# Shaping a minibinder for the helical surface of a GTP-binding protein

The site on this target, a GTP-binding protein or one domain of it, posed a mixed chemical problem. Its helices displayed leucine, methionine and tyrosine beside charged and polar groups. A binder had to cover the greasy surface while offering partners to any polar atoms it took away from water.

Target sequence: MSLEKHDLIHELPESKEAIHLLKTNSTHFAKLFDEYHEVDHAVHRVETGAENTSDEYLENLKKKRLNLKDQLFSMIREYEASTAS

Starting minibinder, 94 residues long: SDDDDENLSPEELARFIRQGLAMRAVQRRRVQMIENKPNPTEEDEEDLRFIQSLVRRNIRRAARHSGNAGARRLYRKLVSLLRMINRVLAQIAQ

Predicted structure:
């Protein structure tokens, strides 16, 4: 019950506009965003006991989630840095 | 027909230019990444064609505001990006 979803919008509420624009103007970002959400959902299912896996498999999911998050954050920050006057 | 042809307030125009320049930077980086791949995929080509369509639309929108220096700058950067996309698509077709 204490495990949280790692929704990008909840982690970066100030970046809602950037996320929306990137999703609608970049198929690459949209694909990465959907993949992040799917992997996060899978981690949540394992951590809440809805799915049983090896510790190694769960660790690999968490590493994949972090990698996807890093890529998404890089694009968001690049976009926002470009909009700063 | 006047598809996407709206008079932009000064505030809306400034937003369009700012967001357009920022998105152009992100899109150019993606095009460059695809250009550097030895074996671009079918998905990469779909990405390029999607970006191409968006860039073409925003070139037309920027051109309608040629009295504004920011819009002229955005126009030039979008034309440069479109030429890059077309070159990369031609390379993929070889």
């Amino acid at each position: 019950m204490s495990l949280e979803k790692h929704d990008l919008i909840h982690e970066l509420p100030e970046s809602k506009e950037a996320i929306h624009l990137l999703k609608t103007n970049s198929t690459h970002f949209a694909k990465l965003f959907d993949e992040y959400h799917e992997v996060d959902h899978a981690v949540h299912r394992v951590e809440t006991g809805a799915e049983n896996t090896s510790d190694e498999y769960l660790e690999n999911l968490k590493k994949k989630r972090l990698n996807l998050k890093d890529q998404l954050f890089s694009m968001i920050r690049e976009y926002e840095a470009s909009t700063a006057s | 027909s006047d598809d996407d042809d709206e008079n932009l307030s000064p505030e809306e125009l400034a937003r369009f230019i700012r967001q357009g320049l920022a998105m152009r930077a992100v899109q150019r980086r993606r095009v460059q990444m695809i250009e550097n791949k030895p074996n671009p995929t079918e998905e990469d080509e779909e990405d390029l064609r999607f970006i191409q369509s968006l860039v073409r639309r925003n070139i037309r929108r920027a051109a309608r505001h040629s009295g504004n220096a920011g819009a002229r700058r955005l126009y030039r950067k979008l034309v440069s990006l479109l030429r890059m996309i077309n070159r990369v698509l031609a390379q993929i077709a070889q």

Nothing here was measured; every structure and effect was computed. A script chose the changes, and each variant was compared with the parent sequence, the best design up to that point.

## 1. A22M

A22M, in the binder's first helix, was predicted to destabilize the complex severely. Ala22 had rested against the target's Tyr79, Ser82 and Thr83, and with methionine there, no reliable binding arrangement emerged. A space that suited a methyl group probably could not hold a long side chain.

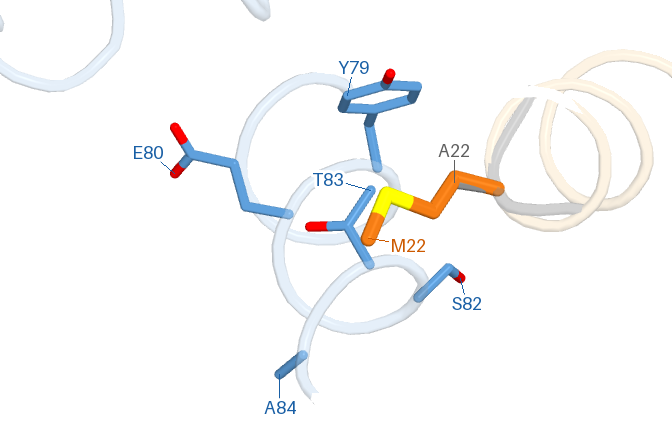
A22M laid onto the parent's pose, with the old side chain gray, the new one orange, and target residues including Tyr79, Ser82 and Thr83 blue. The close-ups each come from a single predicted structure, whose polar contacts are dashed; the text goes by what most predictions agree on, which may be fewer bonds.

## 2. A22F and L54Q

Pairing A22F with L54Q was predicted to be strongly deleterious. In the parent sequence, Ala22 faced target Tyr79 and Leu54, on the second helix, touched target Asn25. The variant could not be placed with confidence. Crowding by the phenyl ring was plausible, though the glutamine may also have contributed.

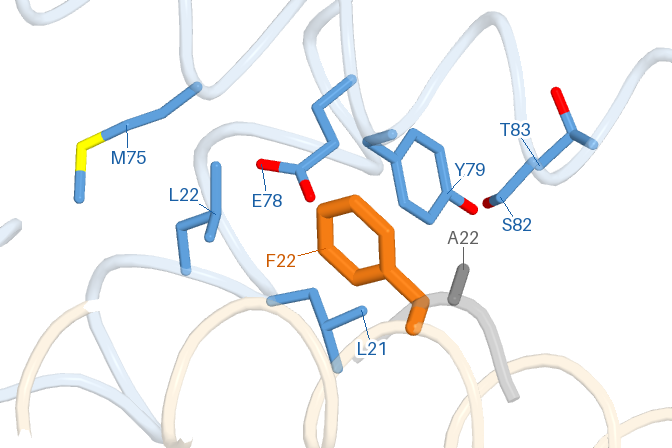
A22F among target residues including Met75, Glu78, Tyr79 and Ser82.

## 3. D47L

The second-helix change D47L was predicted to destabilize the complex greatly. Asp47 had formed a hydrogen bond with target Thr27, which a leucine side chain cannot do. Losing that polar partner may explain why the binder's position became uncertain.

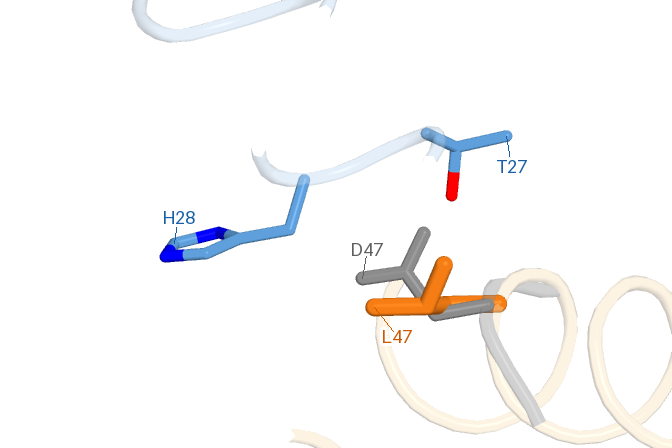
D47L laid onto the parent's pose beside target Thr27 and His28.

## 4. R18E and A22M

Together, R18E and A22M were predicted to be highly deleterious. Both original residues had leaned on target Thr83, and no dependable model of the new contacts was obtained. Since A22M alone had fared similarly, the effect of reversing the charge at binder position 18 remained unknown.

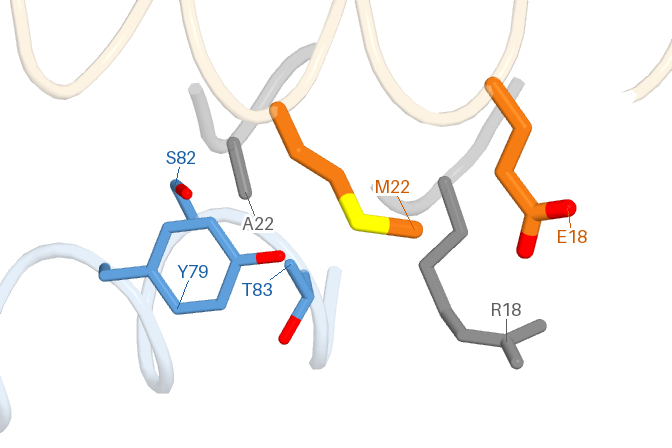
A22M and R18E near target Tyr79, Ser82 and Thr83.

## 5. M23V

For M23V, the prediction was a large destabilization. From the first helix, Met23 had reached the target's Leu21, Leu22, Asn25 and Tyr79. The variant lacked a convincing docked structure, perhaps because valine, although hydrophobic, was too short to cover this patch.

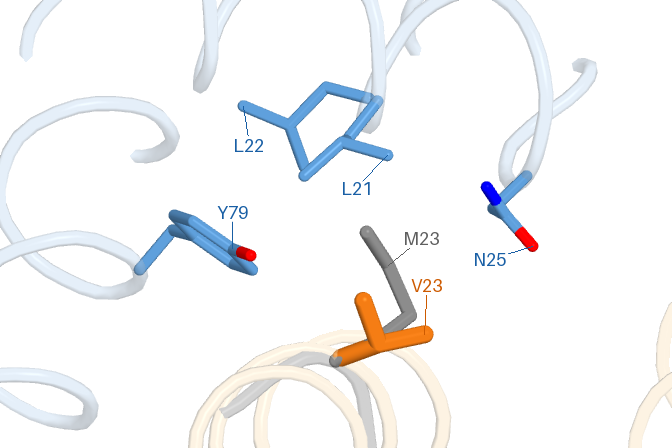
M23V laid onto the parent's pose, with target Leu21, Leu22, Asn25 and Tyr79.

## 6. Q19H

Q19H was predicted to be deleterious. Gln19, on the first helix, had hydrogen-bonded to target Glu17 and lain against Leu21. Histidine bonded to target Tyr79 instead, while binder Phe50 picked up a contact with target Ser26. These gains apparently did not replace what the flexible amide had provided.

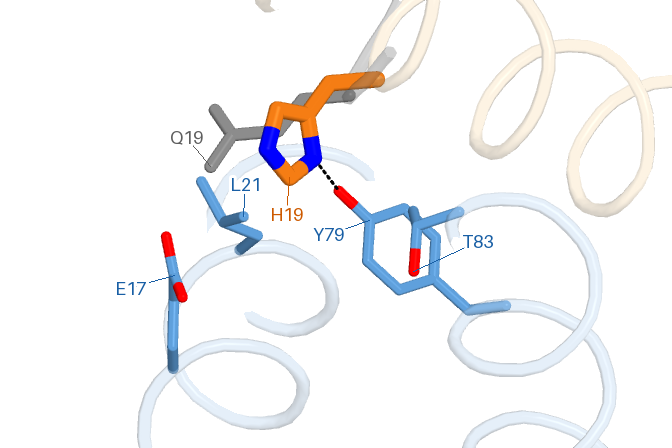
Q19H with target Glu17, Leu21, Tyr79 and Thr83.

## 7. E11A and M23I

The combination of E11A and M23I was predicted to stabilize the complex, and it became the parent sequence. Position 11, in the first helix, had no lasting target contact before or after. Ile23 kept the target's Leu21, Asn25 and Tyr79 within reach but gave up Leu22, and binder Arg18 gained a salt bridge to target Glu17.

Isoleucine may have offered enough hydrophobic bulk with less flexibility than methionine, while alanine may have steadied the helix. Neither change was tried alone, so the credit could not be divided.

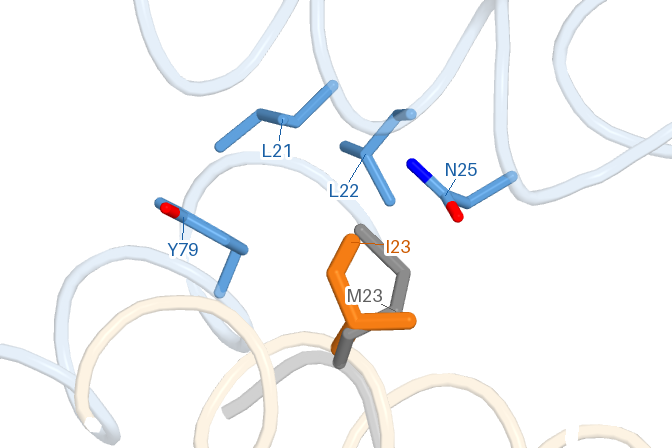
M23I beside target Leu21, Leu22, Asn25 and Tyr79.

## 8. I23L

I23L was predicted to be roughly neutral, and isoleucine stayed. Leu23 retained the contact with target Asn25 but not those with Leu21 and Tyr79, so the contacts did not explain the tie. Side-chain volume, which these isomers share, may have mattered more than branching.

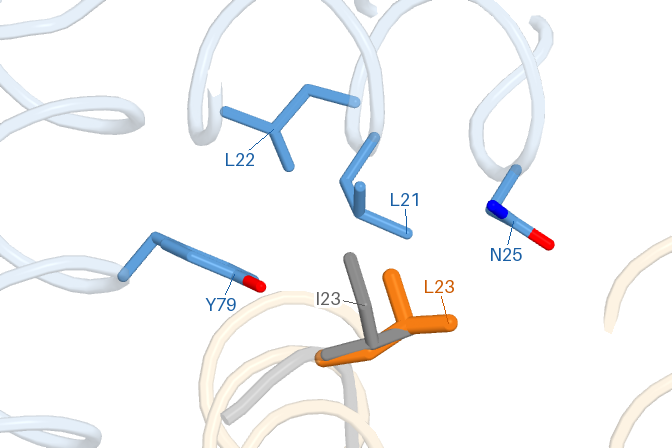
I23L with target Leu21, Leu22, Asn25 and Tyr79.

## 9. A25R and L54D

A variant carrying A25R and L54D was predicted to destabilize the complex sharply. Ala25, on the first helix, had only grazed target Glu78 and Ser82, while Leu54 had covered target Asn25. The new binding geometry was unresolved. Arginine's bulk, aspartate's charge and weak helix preference, or both changes could have been responsible.

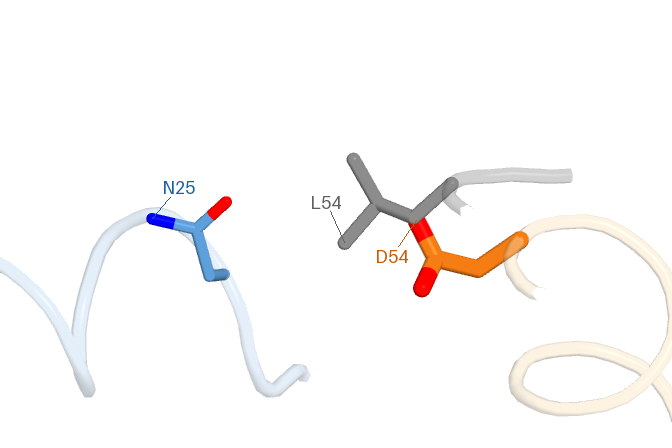
L54D next to target Asn25.

## 10. E46F

E46F was predicted to be severely deleterious. Glu46, on the second helix, had merely brushed target Lys31, and the variant yielded no trustworthy complex. So faint a contact explained little, although removing a negative charge near lysine may have cost some attraction.

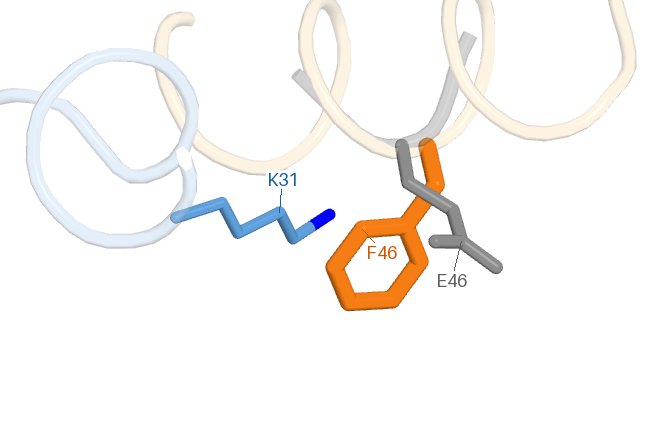
E46F laid onto the parent's pose near target Lys31.

## 11. R30Q

R30Q was predicted to be beneficial and was carried forward. Arg30, on the first helix, had simply rested on target His28. Glutamine kept that contact and added hydrogen bonds to the target's Thr27 side chain and the backbone of Thr27 and His28. Its shorter amide, able both to donate and to accept, seemed well matched to these polar groups.

Elsewhere, binder Met33 settled against target His28, and Asp47 against target Thr27. Binder Arg18 traded its salt bridge for a hydrogen bond to the backbone of target Thr83, while Ala22 and Ile23 lost touch with target Ser82 and Leu21, respectively.

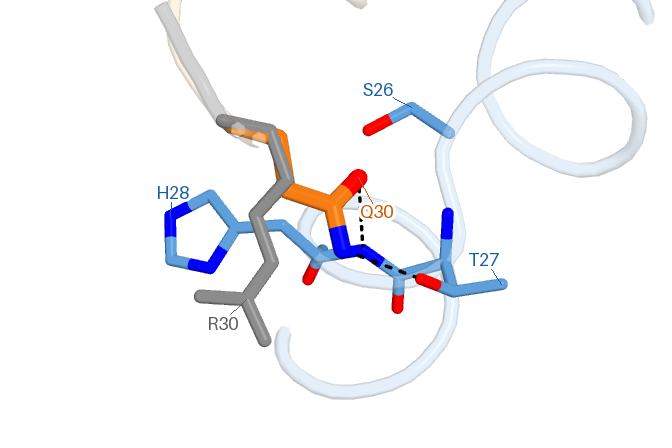
R30Q with target Ser26, Thr27 and His28, the old binder laid onto the new pose.

## 12. M33Q and F50V

Introducing M33Q with F50V was predicted to destabilize the complex. Gln33 did not maintain methionine's contact with target His28, whereas Val50 still touched target Thr27, as phenylalanine had. Binder Gln30 lost its hydrogen bond to that threonine's backbone, and Asp47 lost its bond to the side chain. The original nonpolar residues may have supported this polar network, though their roles were not separated.

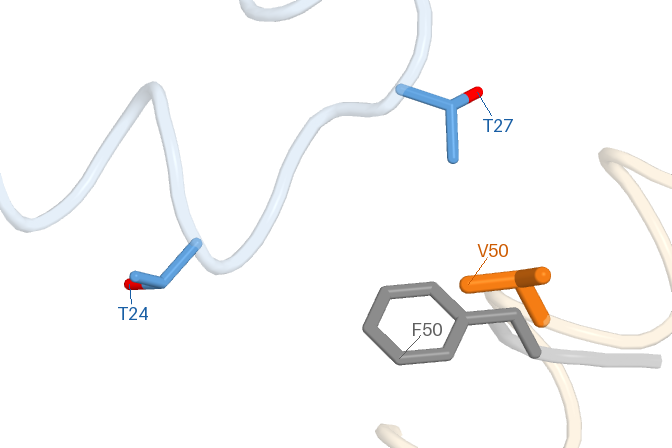
F50V beside target Thr24 and Thr27.

## 13. D47E

D47E was predicted to be strongly deleterious. Asp47 had engaged target Thr27 and formed a salt bridge with Lys31. Glutamate still held Thr27 and reached the backbone of Thr27 and His28, but the salt bridge vanished, as did binder Gln30's hydrogen bonds to Thr27. Contacts also shifted around binder Arg18 and Ala22. The extra methylene may have put the acid in competition with Gln30.

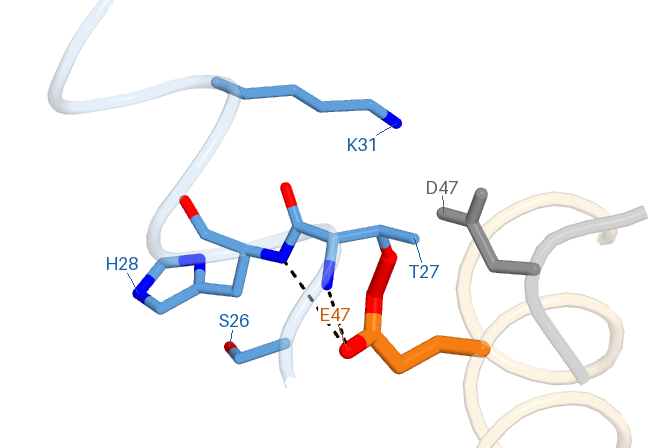
D47E with target Ser26, Thr27, His28 and Lys31.

## 14. R29K and L54R

With R29K and L54R, the complex was predicted to be destabilized. Arg29, on the first helix, had formed a salt bridge with target Glu78, which lysine scarcely reached. Arg54 replaced leucine's packing with hydrogen bonds to target Asn25 and the Thr24 backbone. The lost ion pair was a reasonable suspect, but either change could have carried the cost.

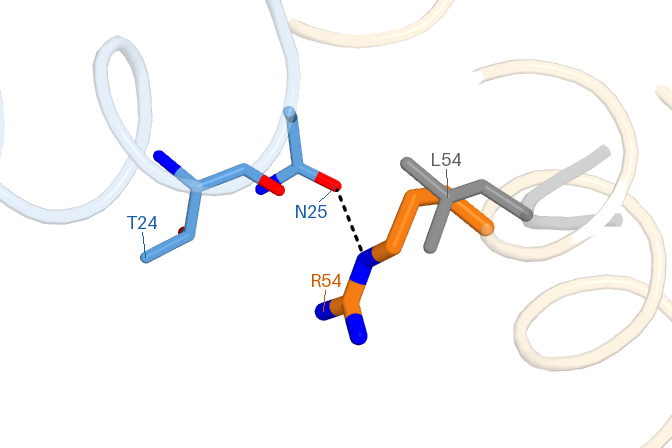
L54R near target Thr24 and Asn25.

## 15. A22G

A22G was predicted to stabilize the complex and entered the parent sequence. Alanine had pressed on target Tyr79, whereas glycine only skimmed Tyr79, Ser82 and Thr83. Binder Arg18 regained its salt bridge to target Glu17 and exchanged its hydrogen bond with Thr83 for packing, while Gln19 settled against Glu17. Glycine usually costs helix stability, but removing the methyl group may have let its neighbors fit better.

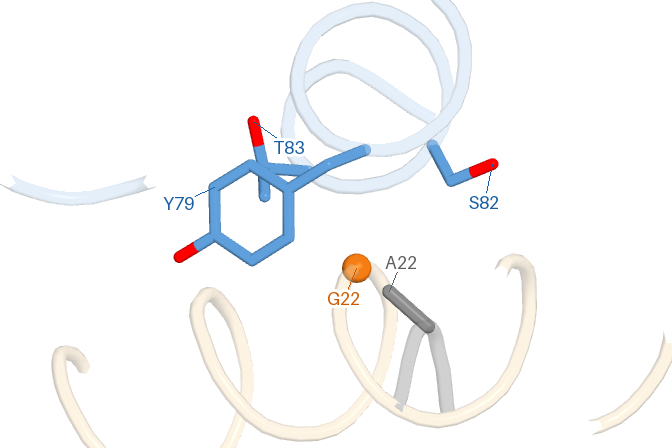
A22G facing target Tyr79, Ser82 and Thr83.

## 16. R18Y and A25L

The pair R18Y and A25L was predicted to be highly deleterious. Tyr18 kept arginine's contact with target Thr83 but could not form the Glu17 salt bridge. Leu25, like alanine, hardly met the target. Binder Val26 lost its packing against target Met75 and Tyr79, and Gln19 against target Glu17, although Ile23 gained contact with Tyr79. Lost charge, added bulk or both may have unsettled the first helix.

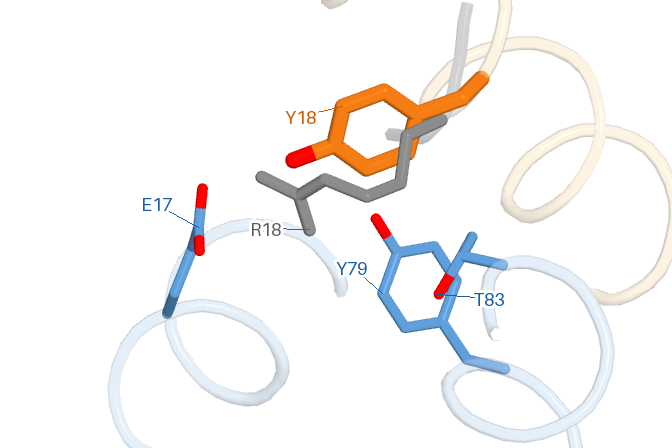
R18Y with target Glu17, Tyr79 and Thr83.

## What this target wants from a binder

The best design combined E11A, A22G, M23I and R30Q. It was predicted to form a far more stable complex than the starting design, with a confidently modelled interface.

Final sequence: SDDDDENLSPAELARFIRQGLGIRAVQRRQVQMIENKPNPTEEDEEDLRFIQSLVRRNIRRAARHSGNAGARRLYRKLVSLLRMINRVLAQIAQ

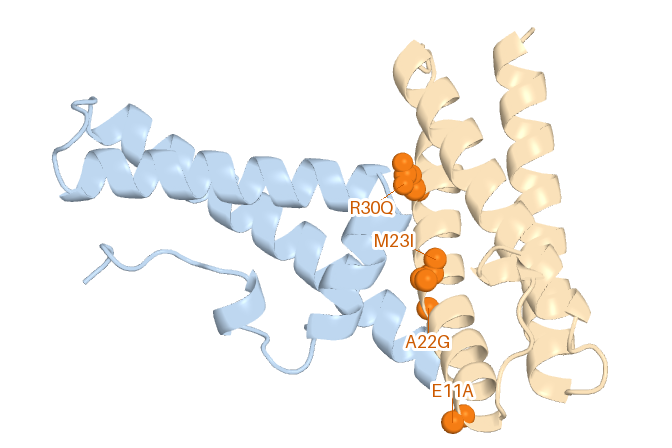
The final complex, with the target pale blue, the binder pale orange, and E11A, A22G, M23I and R30Q as orange spheres.

The predictions favored a first helix with a hydrophobic center: isoleucine or leucine at position 23, near target Leu21 and Asn25, and Val26 against target Leu22, Met75 and Tyr79. Position 22 did best as glycine. Polar side chains surrounded this center, with binder Arg18 and Gln19 engaging target Glu17, Arg29 pairing with target Glu78, and Gln30 bonding along target Ser26 to His28, beside binder Met33.

On the second helix, the favored design kept a short acid, Asp47, at target Thr27 and Lys31. Binder Glu43 also paired with that lysine, while Phe50 and Leu54 covered target Thr27 and Asn25. From the third helix, Arg73 reached the backbone of target Ser85.

In the binder, the predictions argued against bulk at position 22, valine at 23, histidine at 19, phenylalanine at 46, and either leucine or a longer acid at 47. Replacements at 18, 25, 29, 33, 50 and 54 fared poorly but were only tried in pairs, so the predicted preference for the original side chains there was less certain.